The target is a PqqD family protein from an Acidimicrobiia bacterium, and the sequence used may represent a single domain. Its site spans helices, a strand and loops, mixing acidic side chains with hydrophobic ones. The binder is a 117-residue nanobody, numbered sequentially rather than by an antibody scheme.

Target sequence: MTKVGPTAEHLIETEVGGDISLYDPTSERVVVLNATASDIWRLCDGEQTLDEVIDLIAKAYDQRPDEIRPHVTTTIEQFREEGFLVS

Starting design: DVQLVESGGGVVQPGGSLRLSCVASGYTSGINAMGWYRQAPGKEREKVAHIYREDIASYADSAKGRFTISRDESKNTVYLQMNSLRPEDTAAYYCRAFVKLGRVDYWGQGTLVTVSS

Here is the predicted structure of the unmutated complex.
């Protein structure tokens, strides 16, 4: 029901080999996302619910939704805690 | 600035197939996702499919099992393979590109699909 994202506008994204690095100029921090976190980040566009993100990642990684739910949920919670998502 | 040009629409009989193409030009490196939407006469525009990069695809219920979205990033092109077409699939089909920086949607001019006997 609640959509995930969109991502915060202040972040500067760089992509190398499919992996995303985020630069936050307000804290002058760089956060490097691994492959899975990068895919989750791309899906945080304000158009997907958490359950939809889980299903999409599960399909992409040939995993059961139940198997990857904790990882996806934790990753999104971390994005929110860092202030990286608008919602 | 992104420009999108759709092609591949036409008239087919029920049960037929069509393949839509959409070529993106301009600031294509900023595109986060591409997709297809459709609008039938008298109805609101609705999602058909989205694709993130080349491999993460999301479908509306009406499209699941019949339509396949694919994307070739090297050609800046997204495709919609439509199989088992029905009269209710008749609509103008629009390509969408979402650019994350600035949260901007770009739309093509549309390509018409007519399914009738």

All structures and changes in binding described here are computational predictions, not laboratory measurements.

Initially, the binder's CDR2 lies against the target's helices around Arg42, Leu43 and Leu56, while CDR1 reaches the backbone of Arg42. CDR3 meets target residues Pro6, Thr7, Glu13, Trp41 and Glu47. Each trial is compared with the parent, the best design up to that point, and its swaps are carried forward only if it improves on that design.

## Trial 1: G102R

The CDR3 swap G102R is predicted to be deleterious. Gly102 has no persistent contact with the target, and the variant cannot be placed reliably, so contacts do not explain the result. This loop may need glycine's small size or flexibility.

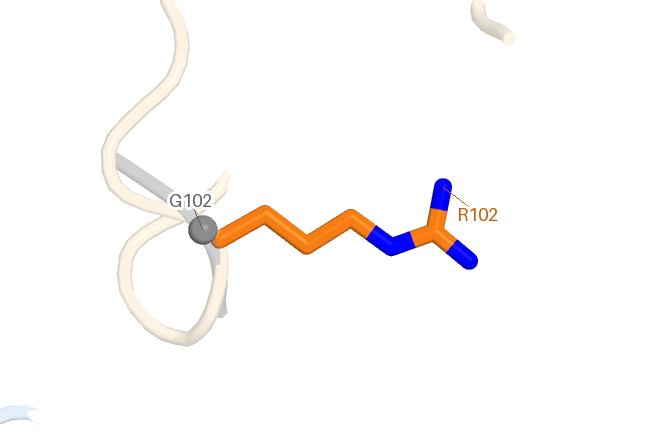
G102R, with the old side chain gray and the new one orange; target residues, blue in close-ups, are too distant to appear here. Dashes in these pictures mark polar contacts in a single prediction; the text counts only contacts that most of the models share.

## Trial 2: R103H

The predicted effect of R103H, also in CDR3, is negative. Arg103 rests against the target's Pro6 and hydrogen-bonds to the backbone of Thr7, whereas the variant has no dependable binding mode. The shorter histidine may not reach these partners from the loop as it stands.

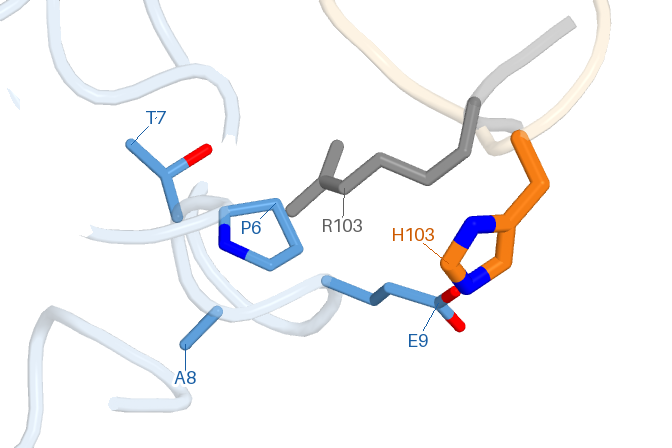
R103H overlaid on the parent's pose, beside target residues Pro6 to Glu9.

## Trial 3: R96L

R96L, at the base of CDR3, is predicted to be deleterious. Arg96 forms a salt bridge with the target's Glu47, which leucine cannot make. The modelled complex becomes uncertain, suggesting that this charge pair helps position the binder.

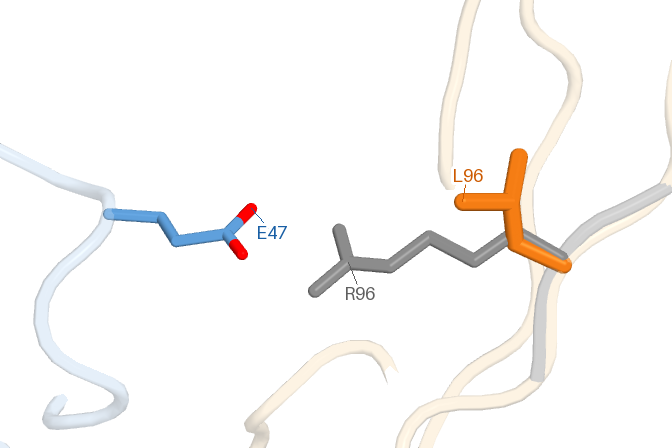
R96L overlaid on the parent's pose, with the target's Glu47.

## Trial 4: H50Q, R53Q, R96H, R103T

Combining H50Q and R53Q in CDR2 with R96H and R103T in CDR3 has a negative predicted effect. In the parent, His50 grazes the target's Glu47 and Gln48, while Arg53, Arg96 and Arg103 meet its Arg42, Glu47 and Pro6, respectively. No reliable complex emerges. Removing so much positive charge may suit this acidic surface poorly, but no single swap can be blamed.

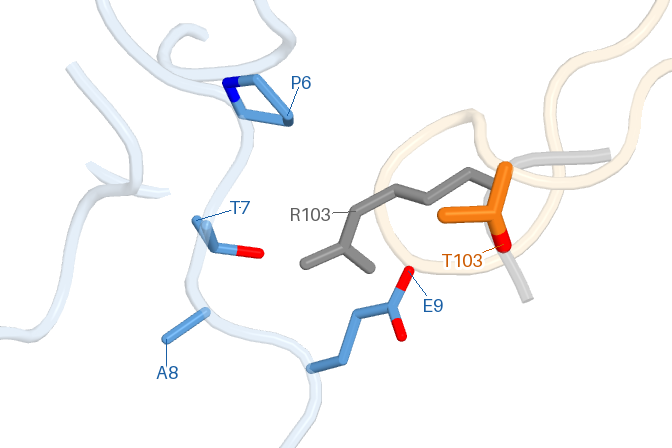
R103T overlaid on the parent's pose, near target residues Pro6 to Glu9.

## Trial 5: K100M

In CDR3, K100M is predicted to be deleterious. Lys100 lies against the target's Thr7, forms a salt bridge with Glu13 and hydrogen-bonds to the backbone of Trp41. Methionine offers a similar shape without the charged amino group, and the variant's placement is unresolved, so packing alone is probably insufficient here.

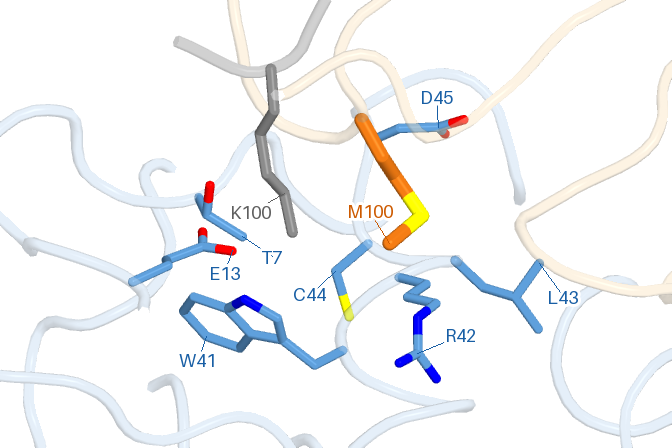
K100M overlaid on the parent's pose, with target residues including Thr7, Glu13 and Trp41.

## Trial 6: A33I, E54R, R103N, V104I

Together, A33I, E54R, R103N and V104I are predicted to be neutral, and the parent stays. In CDR2, Arg54 gains a salt bridge with the target's Asp39, where Glu54 had no lasting partner. In CDR3, Asn103 exchanges arginine's contacts with target residues Pro6 and Thr7 for packing and hydrogen bonding with Glu9, while position 104 remains unengaged. In CDR1, Ile33 only brushes the target's Asp45, and Asn32 loses its bond to the target's Arg42. Gains and losses plausibly cancel.

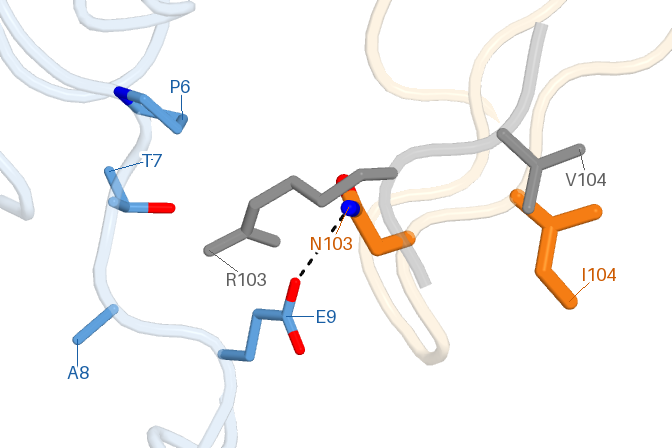
R103N and V104I, with target residues Pro6 to Glu9.

## Trial 7: N32E

For N32E in CDR1, the predicted effect is negative. Asn32 hydrogen-bonds to the backbone of the target's Arg42, and the variant finds no convincing orientation. Glutamate lacks the amide's hydrogen-bond donor and would bring negative charge near the target's Asp45, either of which could be responsible.

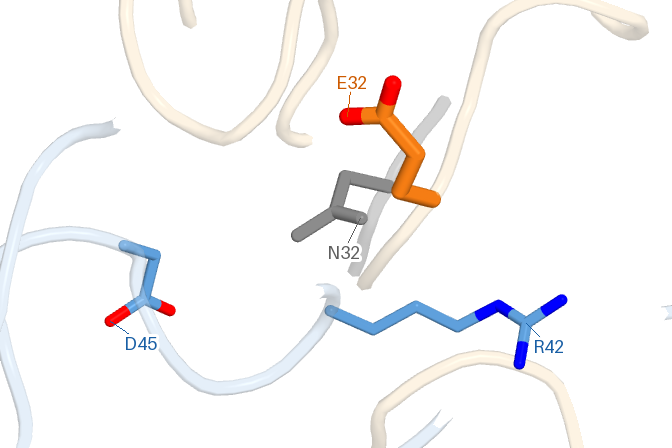
N32E overlaid on the parent's pose, with the target's Arg42 and Asp45.

## Trial 8: D55N

The CDR2 swap D55N is predicted to be beneficial and is carried forward. Asp55 has no stable contact, whereas Asn55 sits against the target's Ala60 and hydrogen-bonds to its backbone. An amide can donate to a backbone carbonyl as a carboxylate cannot, and shedding negative charge may also help against an acidic target.

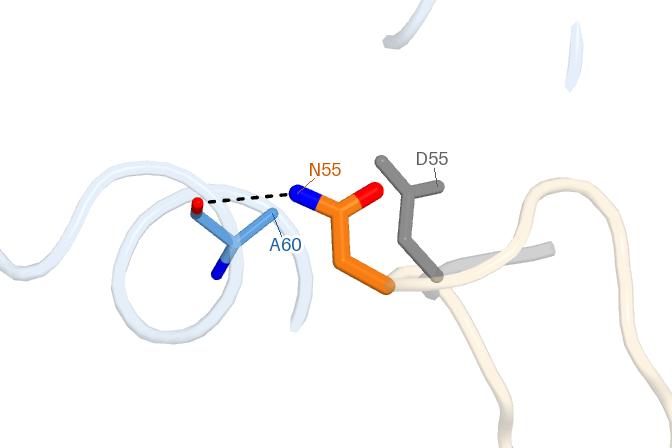
D55N beside the target's Ala60.

## Trial 9: F98S, L101P, G102R, R103H

The CDR3 swaps F98S, L101P, G102R and R103H have a large positive predicted effect, and all pass into the parent. Position 98 has no steady contact before or after, but Pro101 and Arg102 both lean on the target's Glu9, which their predecessors did not engage. Arg103 only skims the target's Pro6 and Glu9 in the outgoing parent. His103 instead fits against its Pro6 and Thr7, hydrogen-bonding to the threonine's backbone and side chain.

G102R and R103H are each predicted to be deleterious alone in the starting design, so context evidently matters. Proline may shape the loop to accommodate them, although this trial cannot apportion the credit.

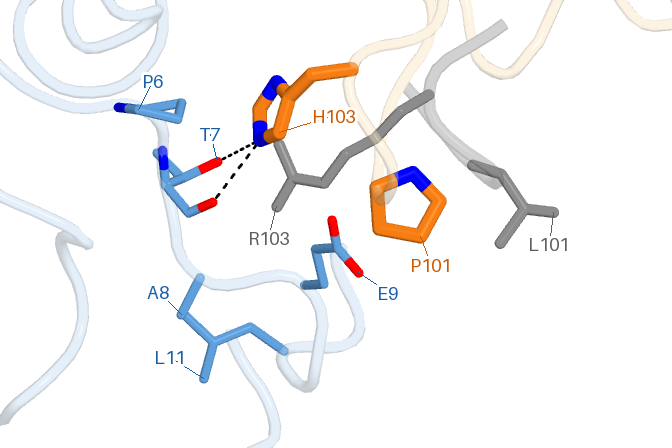
R103H and L101P, with target residues Pro6 to Glu9 and Leu11.

## Trial 10: N55G, S58N, P101R, H103N

N55G, S58N, P101R and H103N are jointly predicted to be strongly deleterious. Gly55 loses the hydrogen bond to the target's Ala60, and Asn58 trades packing against the target's Leu56 for a bond to Gln48. Arg101 and Asn103 keep only glancing contacts around the target's Glu9, and the binder's Arg53 no longer rests on the target's Arg42. Both CDR2 and CDR3 appear to loosen, with no one swap isolated as the cause.

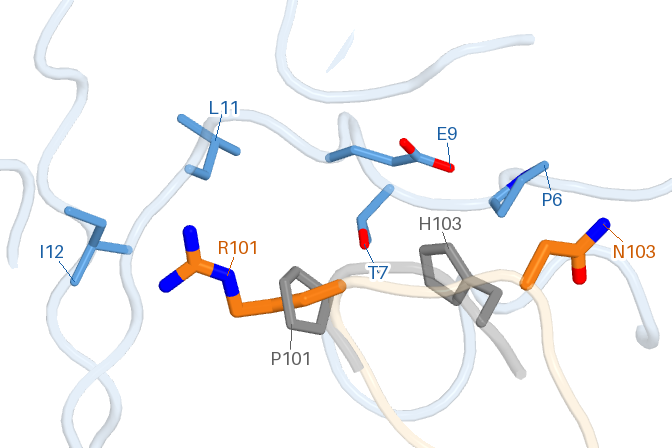
H103N and P101R, with target residues including Pro6, Thr7 and Glu9.

## Trial 11: H103S

H103S has a negative predicted effect. Serine scarcely reaches the target's Pro6 and gives up histidine's bonds to Thr7. The binder's Pro101 also leaves the target's Glu9, while Lys100 loses its salt bridge to the target's Glu13 and bonds to the Trp41 backbone instead. The histidine ring may therefore help seat the whole loop.

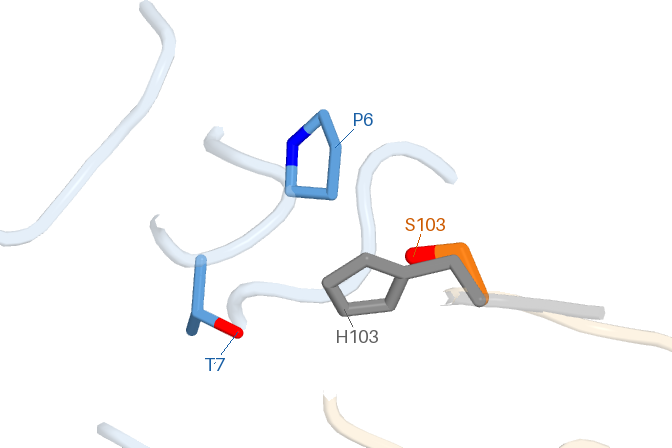
H103S beside the target's Pro6 and Thr7.

## Trial 12: S58V

In CDR2, S58V is predicted to be beneficial, and the variant becomes the parent. Serine and valine both lie against the target's Leu56, so no new partner accounts for the gain. Valine's branched, nonpolar side chain probably matches the leucine better than a hydroxyl does.

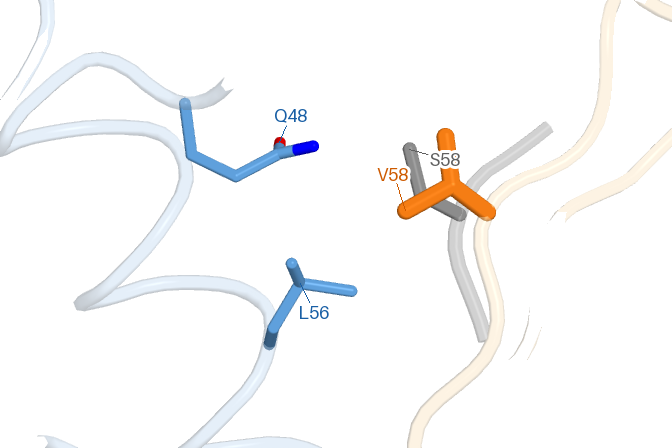
S58V with the target's Gln48 and Leu56.

## Trial 13: H103N

The predicted effect of H103N alone is negative. Asn103 loses the contacts with the target's Pro6 and Thr7 and merely grazes Asp45, while the binder's Pro101 again disengages from the target's Glu9. Asparagine can form hydrogen bonds, so histidine's advantage in this loop may lie in the shape of its ring.

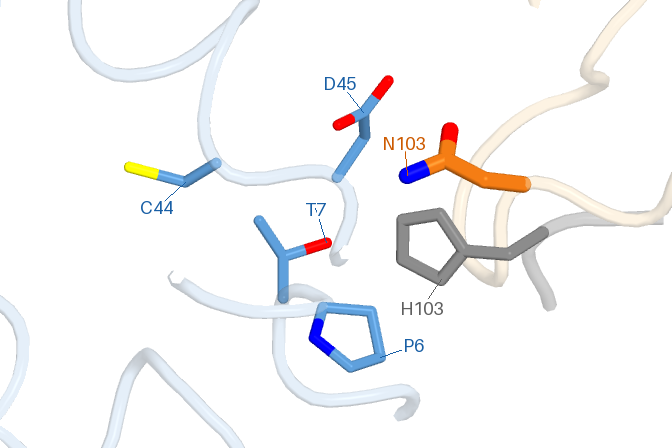
H103N with the target's Pro6, Thr7, Cys44 and Asp45.

## Trial 14: N32H, Y52H, R53E, N55L

As a set, N32H, Y52H, R53E and N55L are predicted to be highly deleterious, leaving no trustworthy model of the complex. The parent's Tyr52 nestles against target residues Arg42, Leu43 and Asp45 and hydrogen-bonds to Asp45 and Gln48, a reach histidine may lack. Arg53, though near the target's like-charged Arg42, now pairs with its Asp39, which glutamate would tend to repel. Asn32's backbone bond and Asn55's now faint contact with the target's Ala60 are also at stake, and these contributions cannot be separated.

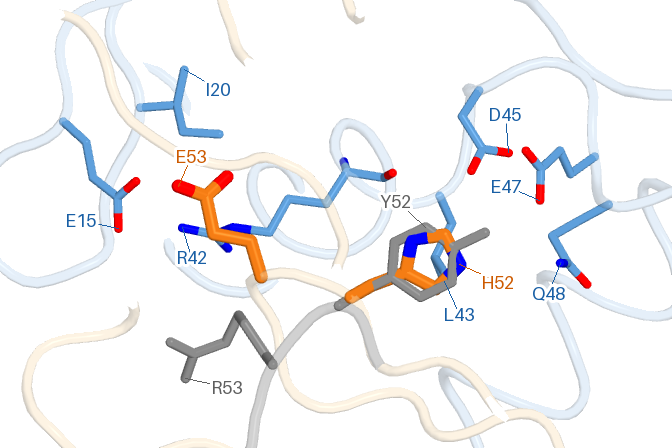
Y52H and R53E overlaid on the parent's pose, with target residues including Arg42, Leu43, Asp45 and Gln48.

## Trial 15: P101G

P101G has a large negative predicted effect. Where proline presses on the target's Glu9, glycine makes only marginal contact with Thr7, Glu9 and Glu13. The binder's His103 takes over from Arg102 against the target's Glu9, and the salt bridge from Lys100 to the target's Glu13 disappears. Such widespread change from one swap suggests that proline's rigidity organises CDR3.

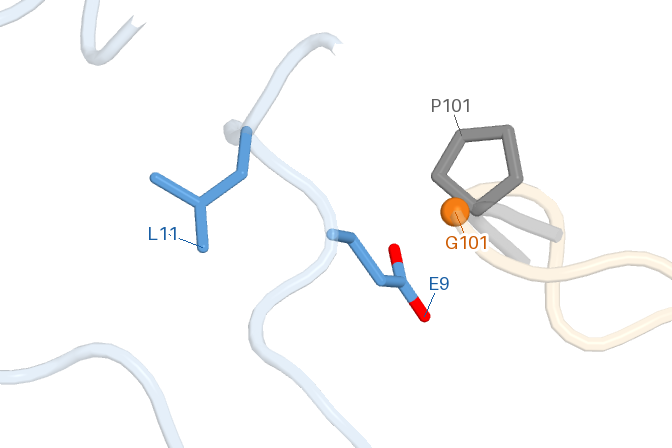
P101G near the target's Glu9 and Leu11.

## Trial 16: N32Y, E54S, N55G, H103N

The combination of N32Y, E54S, N55G and H103N is predicted to be strongly deleterious, and its binding geometry is uncertain. The parent's Glu54 and Asn55 contribute little direct contact, whereas Asn32 and His103 hydrogen-bond to the target's Arg42 and Thr7, respectively. H103N is unfavorable alone and probably contributes, but the other swaps' shares are unknown.

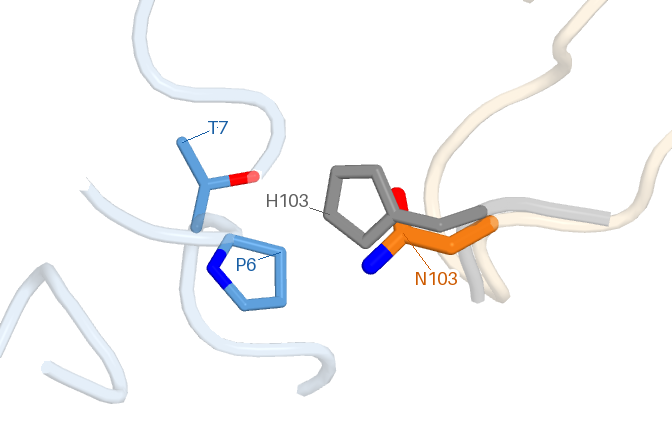
H103N overlaid on the parent's pose, beside the target's Pro6 and Thr7.

## The final design and the target's preferences

The best design comes from trial 12 and carries D55N, S58V, F98S, L101P, G102R and R103H. It is predicted to be far better than the start, and its interface is modelled with confidence.

Final design: DVQLVESGGGVVQPGGSLRLSCVASGYTSGINAMGWYRQAPGKEREKVAHIYRENIAVYADSAKGRFTISRDESKNTVYLQMNSLRPEDTAAYYCRASVKPRHVDYWGQGTLVTVSS

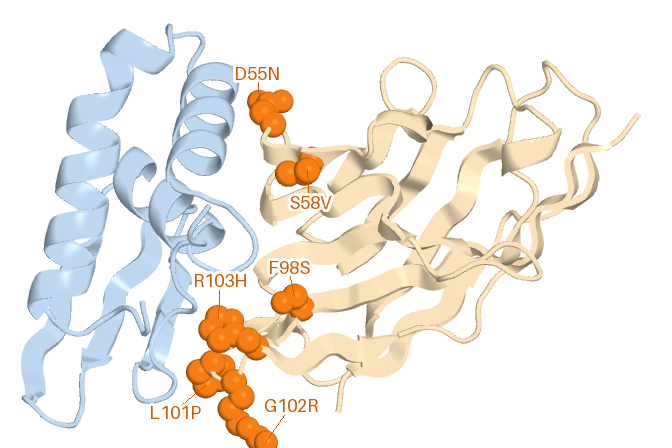
The final complex, with the target pale blue, the binder pale orange and side chains that differ from the start as orange spheres.

The predictions favor a binder that meets this target's acids with positive charge: Arg96 and framework Lys47 at its Glu47, Lys100 at its Glu13, and Arg53 at its Asp39. Over the target's hydrophobic Leu43, Leu56 and Ala60, they favor nonpolar side chains, supplied by Ile56 and Val58. Nearby, the binder's Tyr52 combines aromatic packing with hydrogen bonding, though it, Lys47, Arg53 and Ile56 are never tested individually. At binder positions 32 and 55, which face target backbone, asparagine is preferred to the acidic residues tried.

In CDR3, the predictions favor Pro101, Arg102 and His103 together, with a rigid proline by the target's Glu9 and a hydrogen-bonding ring at its Pro6 and Thr7. They disfavor nonpolar replacements for Arg96 or Lys100, glycine for Pro101, and small polar residues for His103. Swaps in this loop are best judged alongside their neighbours, since one that fails alone can belong to a favorable combination.